Substitutions in an antibody Fv modelled against ribosome-binding factor A

The binder covered an arginine-rich helix and its neighbouring loops on ribosome-binding factor A from a Clostridiales bacterium, a surface that also carries acidic side chains. All structures and binding effects described here were computed, and none was measured.

Target sequence: MSERILRVNSEIQKAISYIIANEIKNPLIKGLITVTKVDTTADLDQCKVYLSIFEEDTKDEVFNQIKHSAGFIRRELARAVDLRKVPFLTFYLDESFAYGSKIDETINKINEDRNN

Starting Fv: VH: EVQLQESGPSLVKPSQTLSLTCSVTGDSITNDAWSWIRKFPGNKLEYMGYIDYDGDTYYHPSLKSRISITRDTSKNQHYLQLSSVTTEDTATYYCANYSGRYWGEGTLVTVSA VL: DIVLTQSPATLSVTPGDSVSLSCRASQSISNRLHWYQQKSHESPRLLIKYASTLLSGIPSRFSGSGSGTDFTLSINSVETEDFGMYFCQQTKDEPETFGGGTKLEIK

In silico complex, binder last:
């Protein structure tokens, strides 16, 4: 991964974190939300944005509302970063904190049993 | 490099609809959100509205009943329509991208009987 | 609507002087304040975004400061190419609004 893309990912991650925390006006998007990483293609066409959402009882609704706000987030990102092209954003839940490794192991074991 | 150019009539009569075109070269209009801004005599700037990546629009509340911003991605153009104009709509009209990094040259539109 | 008040309305200076232009917001806009320059017969040119971030290609003699309600654009050692109008813009709340401008003119 080039130094340029590493810098781009860092700038996008900081900008999206700020936008979600401070600029989104959708009242359903609330609570502690962390952008854990971003992964931008070298041509700046696509950017995968990984989110950790602390409040388990509202996690799915908050995630869906963030996805519905993708146009707003991309527009605000265009203002915040100095890039030739602002990538299209795709959002994913990052559940690695309390749950992700255990879920991954369980899923892999189930898939291996079915394939055998 | 991204370039924007406004085109349309320079003179419009009261009660008519003002129609302007912004032609964009150097990038696809689907890669940005696009704004219309106007500058009145006396150097007062007004943000009129924008069209987003998905084609959703925002309009200034004072213009909401008269304004339409649309786009044609196959022609790489976006458009402003302002209906029922009066002499108070006389201004230089600019198209710009949402972040304000790229601006057209502006076009003076005079509304006069 | 958030009102941006720019002062002074006109600032007359000699090339080489250092100047500060003021923009005051009617309510807090955090750092969502941007500065534009517009010379005669030209389109607006974005100089500074988010109160203090200088755009690529803008001379380092330009700088911005402030947050909340009080913002300043500074030009260290004004050059002849800097004369023209300066506008602030807020993007905290819709409708997005501009200040009335400061005219920077040669003395």
């Amino acid at each position: 991964m080039s130094e340029r893309i590493l810098r781009v990912n860092s700038e996008i991650q900081k900008a999206i974190s700020y936008i979600i925390a401070n600029e989104i006006k959708n009242p359903l998007i609330k609570g502690l939300i962390t952008v854990t990483k971003v992964d931008t293609t070298a041509d700046l066409d696509q950017c995968k944005v990984y989110l950790s959402i602390f409040e388990e009882d509202t996690k799915d609704e908050v995630f869906n509302q963030i996805k519905h706000s993708a146009g707003f987030i991309r527009r605000e990102l265009a203002r915040a970063v100095d890039l030739r092209k602002v990538p299209f954003l795709t959002f994913y839940l990052d559940e690695s904190f309390a749950y992700g490794s255990k879920i991954d192991e369980t899923i892999n074991k189930i898939n291996e049993d079915r394939n055998n | 490099e991204v370039q924007l150019q406004e085109s349309g009539p320079s003179l419009v009569k009261p009660s008519q609809t003002l129609s302007l075109t912004c032609s964009v070269t150097g990038d696809s209009i689907t890669n940005d959100a696009w704004s219309w801004i106007r500058k009145f005599p006396g150097n007062k700037l007004e943000y009129m509205g924008y069209i987003d990546y998905d084609g959703d629009t925002y309009y200034h509340p004072s213009l909401k009943s008269r304004i339409s911003i649309t786009r044609d991605t196959s022609k790489n153009q976006h458009y402003l329509q302002l209906s029922s104009v009066t002499t108070e709509d006389t201004a230089t009209y600019y198209c710009a991208n949402y972040s304000g990094r790229y601006w057209g040259e502006g076009t003076l539109v005079t509304v006069s009987a | 609507d958030i009102v941006l008040t720019q002062s002074p309305a006109t600032l007359s200076v000699t090339p080489g002087d250092s100047v500060s232009l003021s923009c005051r917001a009617s309510q807090s806009i955090s750092n969502r304040l941007h500065w534009y320059q517009q010379k005669s017969h030209e389109s607006p040119r974005l100089l500074i975004k988010y109160a203090s971030t200088l755009l690529s290609g803008i001379p380092s003699r330009f700088s911005g400061s402030g947050s909340g309600t009080d913002f300043t654009l500074s030009i260290n050692s004004v050059e002849t190419e800097d004369f023209g109008m300066y506008f602030c813009q807020q993007t905290k709340d819709e409708p997005e609004t501009f200040g009335g401008g400061t005219k920077l003119e040669i003395k």

Residues are numbered sequentially along each chain. In each round, a script made substitutions in the template, the best design so far, and the variant was compared with it. The template was kept unless a replacement is stated.

(1) Heavy Y50R with light N31Q/H34N/Y50P was far inferior by the score, and no reliable complex was predicted. Heavy Tyr50 had hydrogen-bonded to and packed against target Arg75, while light Tyr50 had rested on target Arg79 and Ala80. Losing both rings and bringing a positive charge toward Arg75 may have contributed.

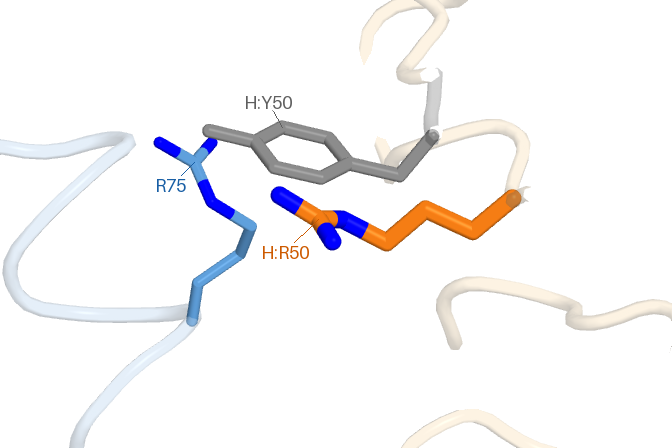
Heavy Y50R beside target Arg75, with the old side chain gray, the new one orange and target residues blue. Only one of the repeated predictions is pictured each time, with dashes for its possible hydrogen bonds; the description keeps to bonds found in a majority of the models.

(2) Heavy N31H/Y50R/D52E with light K49V also scored far below the template, leaving the binding mode uncertain. Heavy Tyr50 and Asp52 had both held target Arg75, the latter through a salt bridge. Light Lys49 had hydrogen-bonded to the target backbone at Arg79 and Ala80, which a valine side chain cannot do.

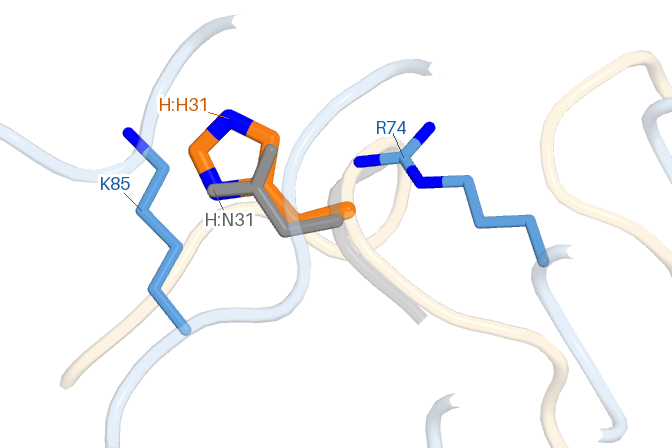
Heavy N31H, laid onto the template's pose, with target Arg74 and Lys85.

(3) Heavy N31D/S99E proved far inferior and could not be placed with confidence. Heavy Asn31 had only grazed target Arg74 and Lys85, and heavy Ser99 had packed against target Arg79. Although acids suit such neighbours in charge, glutamate may have been too large for the serine's place.

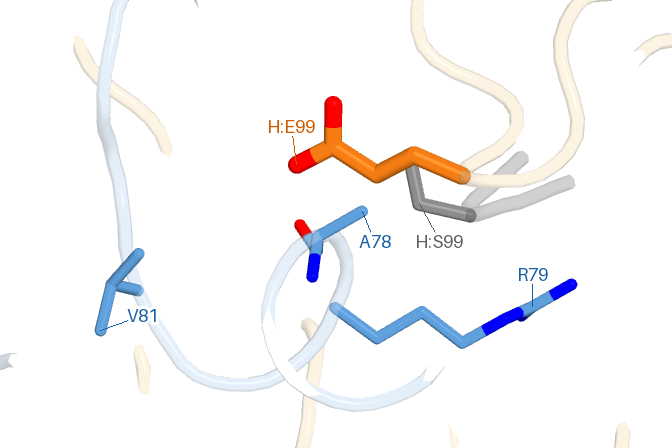
Heavy S99E with target Ala78, Arg79 and Val81.

(4) With heavy A33W and light S30I, the score was far inferior and no dependable pose emerged. Heavy Ala33 had lain against target Arg75, whereas light Ser30 had no consistent contact. Crowding by the bulky tryptophan was therefore the likelier cause, though it was not tested alone.

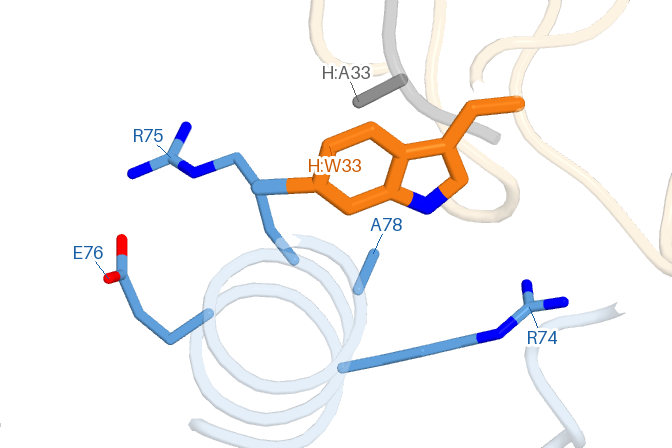
Heavy A33W with target Arg74, Arg75, Glu76 and Ala78.

(5) Heavy Y50F/Y98R/R101Q with light T91L was far inferior by the score, without a credible complex. The substitutions removed the heavy Tyr50 hydroxyl that bonded to target Arg75 and the heavy Arg101 charge that paired with target Asp82. They also enlarged light Thr91 beside target Arg79 and put a potentially repulsive arginine where heavy Tyr98 had contacted both target arginines.

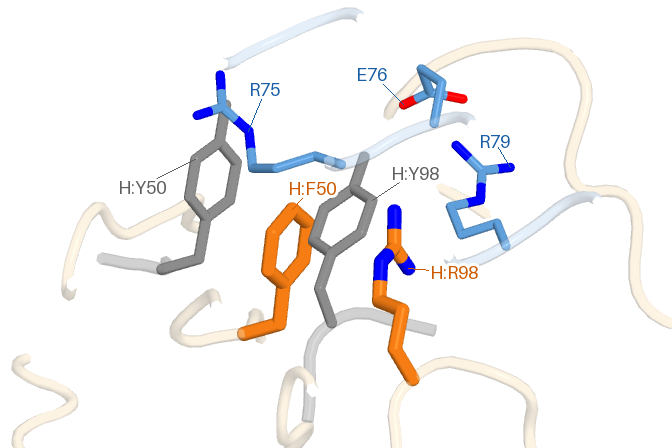
Heavy Y98R/Y50F with target Arg75, Glu76 and Arg79.

(6) Heavy Y50R/D52S gave a far inferior score and an unresolved pose. Both original residues had engaged target Arg75. Removing its acidic partner while adding a like charge probably made the site inhospitable to it.

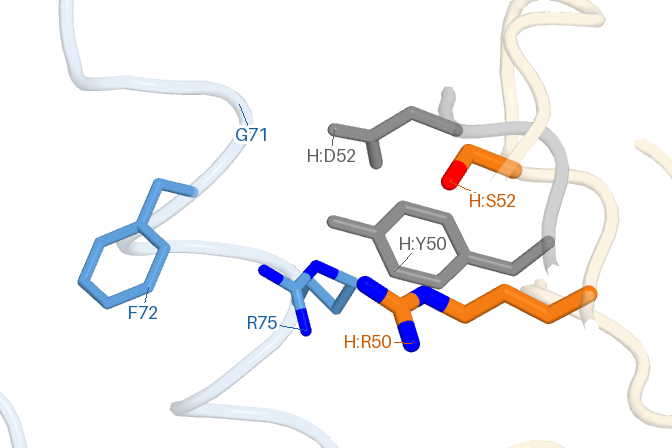
Heavy D52S/Y50R with target Gly71, Phe72 and Arg75.

(7) Light S56R was about level with the template by the score. Serine had scarcely reached target Asp82, and arginine formed a salt bridge with it. Heavy Tyr98 meanwhile lost its packing on target Arg79, which may have offset the gain.

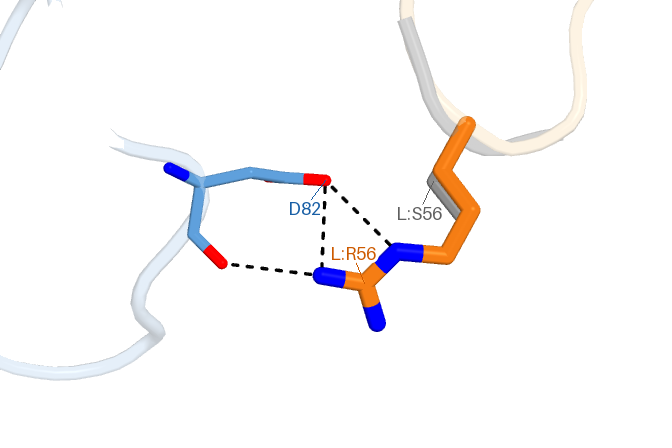
Light S56R with target Asp82.

(8) Heavy Y53F was superior by the score and became the template. Phenylalanine kept the packing on target Arg74 and Arg75 and added a contact with target Val86. Without its hydroxyl, the ring presumably fitted better against this nonpolar side chain.

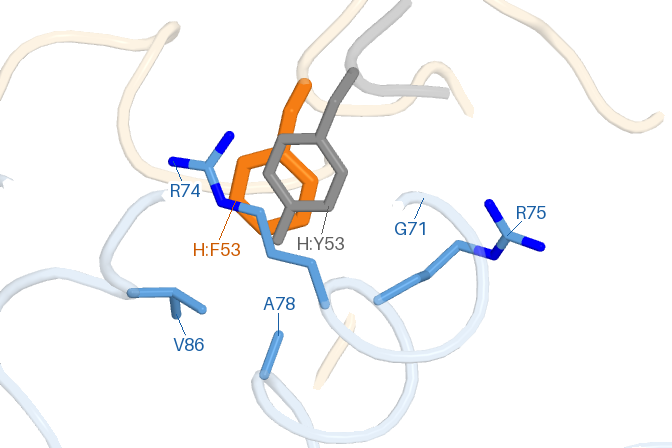
Heavy Y53F with target Arg74, Arg75 and Val86.

(9) Heavy Y98S was far inferior, and the complex was no longer confidently modelled. Tyrosine had packed against target Arg75 and Arg79 and made a backbone hydrogen bond to the latter. As the sole substitution, it suggested that the interface depended on a large side chain spanning these arginines.

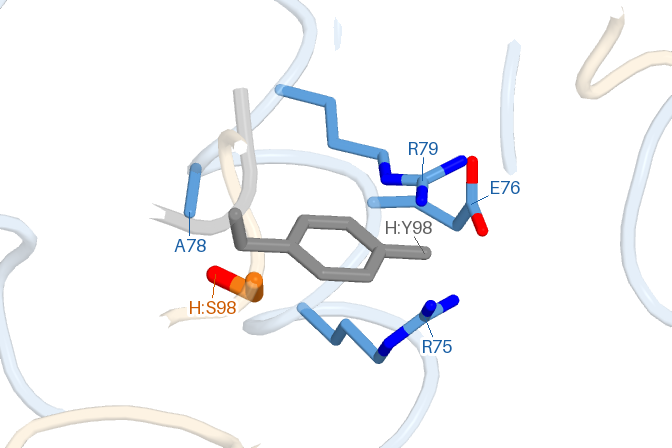
Heavy Y98S with target Arg75, Glu76, Ala78 and Arg79.

(10) Heavy T30E/S99Q with light N31W/K92Q scored far below the template and yielded no trustworthy pose. Of the replaced residues, only heavy Ser99, against target Arg79, had made more than a glancing contact. As in round 3, a longer side chain there may not have fitted, but neither round isolated it.

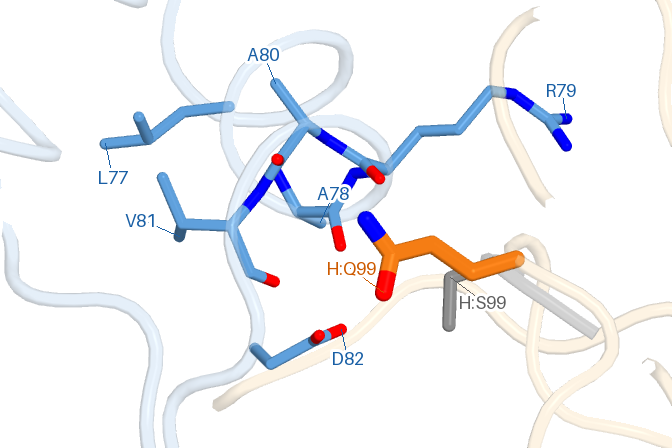
Heavy S99Q, laid onto the template's pose, with the target stretch from Leu77 to Asp82.

(11) Heavy D27W/N31Y was superior by the score and was carried forward. Tryptophan packed on target Arg84, which aspartate had only brushed. Tyrosine retained the asparagine's packing on target Lys85, and its backbone gained a hydrogen bond with that of target Val86. Aromatic rings can lie along long basic side chains, so either substitution could have helped.

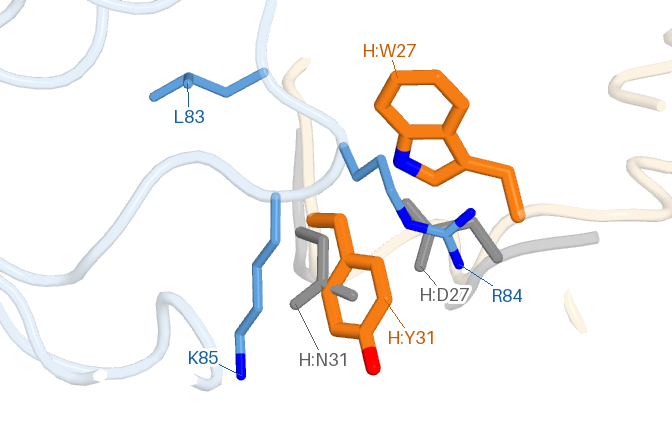
Heavy N31Y/D27W with target Leu83, Arg84 and Lys85.

(12) For heavy Y50W with light N31Y/Y50W/K92R, the score was far inferior. Heavy Trp50 still packed on target Arg75 but lost the hydrogen bond, and light Trp50 kept target Ala80 but lost Arg79. Hydrogen bonds from light Asn31 to target Tyr18 and from the light Lys92 backbone to target Lys25 also disappeared. The larger rings apparently did not make up for these losses.

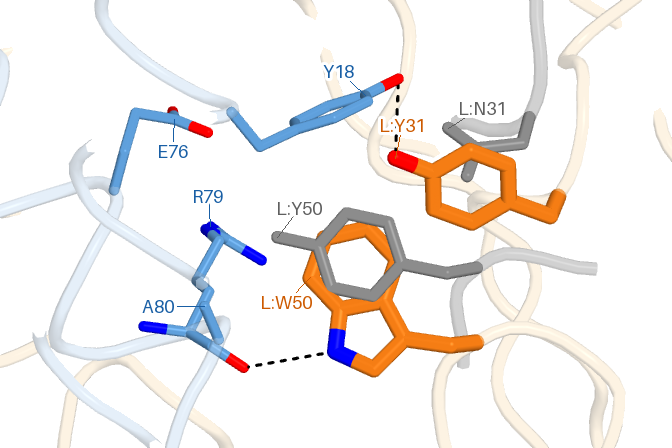
Light Y50W/N31Y with target Tyr18, Glu76, Arg79 and Ala80.

(13) Light R32K was inferior by the score. Lysine preserved the packing on target Glu23 and the salt bridges to target Glu23 and Glu76, and it avoided the close approach to the like-charged target Arg79. The contacts thus did not explain the decline.

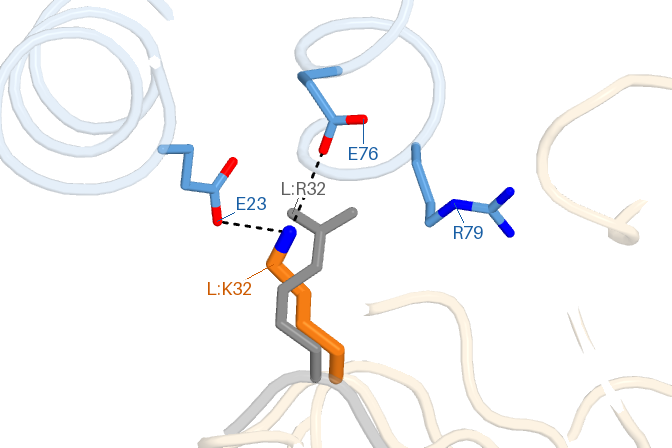
Light R32K with target Glu23, Glu76 and Arg79.

(14) Heavy G26Q/Y98F left the score essentially unchanged. Heavy position 26 made no lasting contact before or after. Phenylalanine still packed on target Arg75 and Arg79, although the backbone hydrogen bond was lost. Together with round 9, this suggested that the ring mattered more than its hydroxyl.

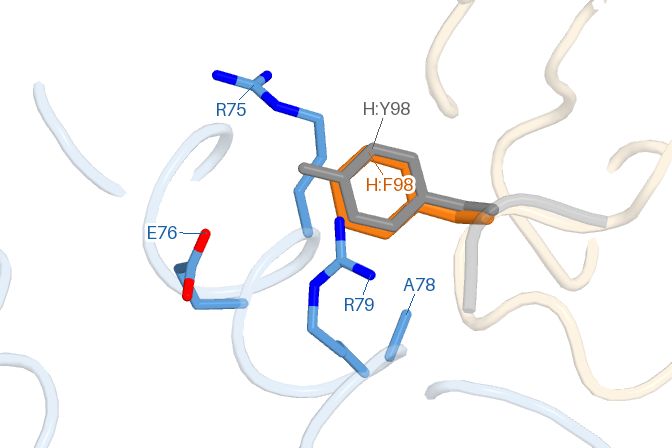
Heavy Y98F with target Arg75, Glu76, Ala78 and Arg79.

(15) Heavy F53Y with light R32N was far inferior by the score. Heavy Tyr53 lost the contact with target Val86, and heavy Tyr31 lost its backbone bond to that residue. Light Asn32 hydrogen-bonded to target Tyr18 and Glu23 in place of the arginine's salt bridges. New contacts from heavy Ala33 to target Arg75 and from heavy Tyr98 to target Glu76 evidently did not compensate.

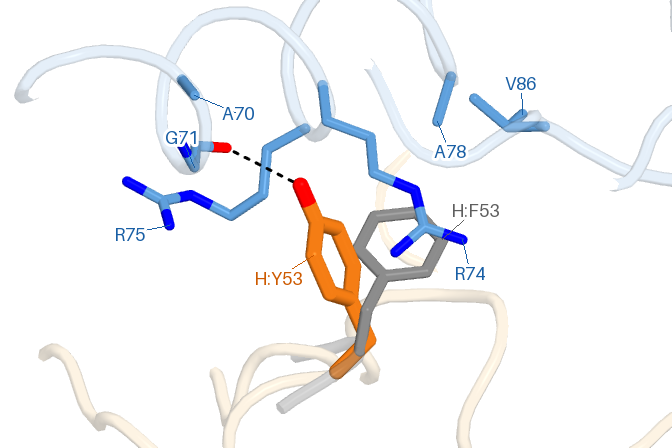
Heavy F53Y with target Arg74, Arg75 and Val86.

(16) Heavy Y50D/F53Y with light K49N/K92Q proved far inferior, with no convincing placement. Besides reversing round 8, it removed the heavy Tyr50 ring from target Arg75 and shortened light Lys49, which had bonded to the target backbone. An added acid at heavy position 50 was not enough to sustain this combination.

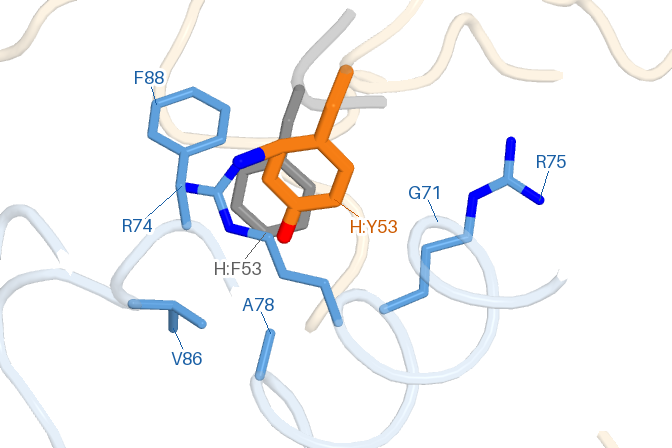
Heavy F53Y with target Arg74, Arg75, Val86 and Phe88.

(17) Heavy W27D/Y102H with light N31S/P95A was superior by the score and became the template. The restored heavy Asp27 packed on target Arg84, so tryptophan was not needed for that contact. Heavy position 102 and light position 95 stayed clear of the target. Light Ser31 gave up the hydrogen bond to target Tyr18, and light Asp93 lost its salt bridge with target Lys25. The contacts offered no clear reason for the improvement.

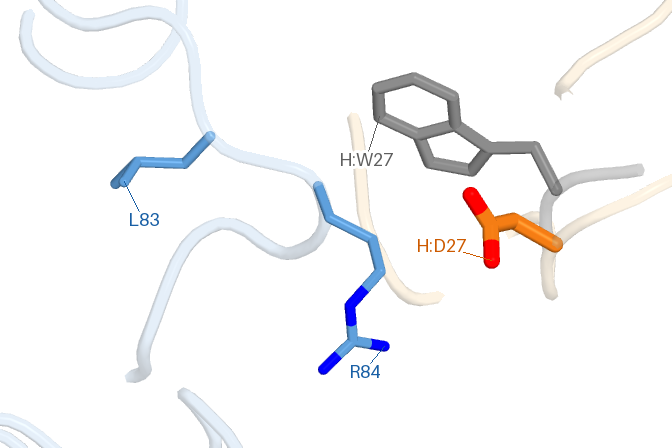
Heavy W27D with target Leu83 and Arg84.

(18) Heavy Y50W/Y98E was far inferior by the score. Tryptophan again packed on target Arg75 without the hydrogen bond. Glutamate contacted target Ala78 and formed a salt bridge with target Arg79, but lost the Arg75 packing and the backbone hydrogen bond. The new charge pair seemingly could not replace what the tyrosines had supplied.

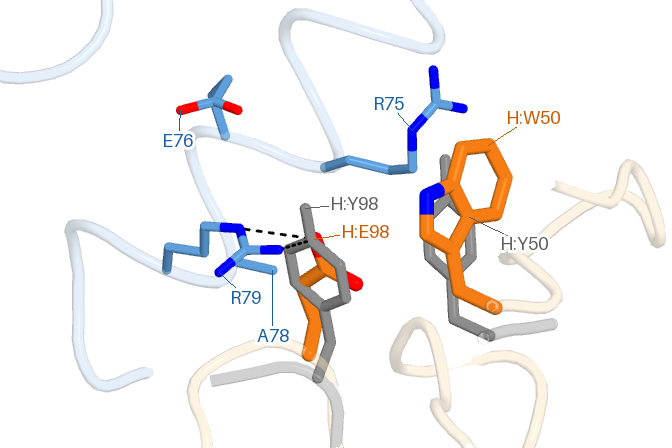
Heavy Y98E/Y50W with target Arg75, Glu76, Ala78 and Arg79.

The best design overall was that of round 17, which was far superior to the start by the score and had a confidently predicted interface. It carried heavy N31Y/Y53F/Y102H and light N31S/P95A.

Final Fv: VH: EVQLQESGPSLVKPSQTLSLTCSVTGDSITYDAWSWIRKFPGNKLEYMGYIDFDGDTYYHPSLKSRISITRDTSKNQHYLQLSSVTTEDTATYYCANYSGRHWGEGTLVTVSA VL: DIVLTQSPATLSVTPGDSVSLSCRASQSISSRLHWYQQKSHESPRLLIKYASTLLSGIPSRFSGSGSGTDFTLSINSVETEDFGMYFCQQTKDEAETFGGGTKLEIK

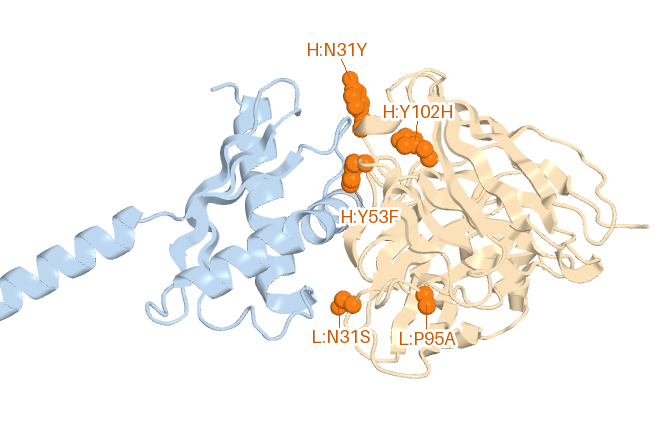
The whole final complex, with the target pale blue, the binder pale orange and the side chains that differ from the start as orange spheres.

The predictions favored enclosing target Arg75 and Arg79 with aromatic rings supported by acids. Heavy Tyr50 and Asp52 held Arg75, light Tyr50, Thr91 and Glu96 met Arg79, and heavy position 98 spanned both, with tyrosine or phenylalanine serving similarly. Toward target Lys85 and Val86, the favored residues were phenylalanine at heavy 53 and probably tyrosine at heavy 31.

Basic side chains suited the flanks. Arginine outperformed lysine at light 32, facing target Glu23 and Glu76, while heavy Arg101 paired with target Asp82 and light Lys49 bonded to the target backbone at Ala80. Contacts with target Tyr18 and Lys25 appeared dispensable, and an extra salt bridge to Asp82 brought no predicted gain.

The predictions argued against removing the ring at heavy 98. They also disfavored replacing either Tyr50 or enlarging heavy Ala33 or Ser99, although these substitutions were only tested alongside others.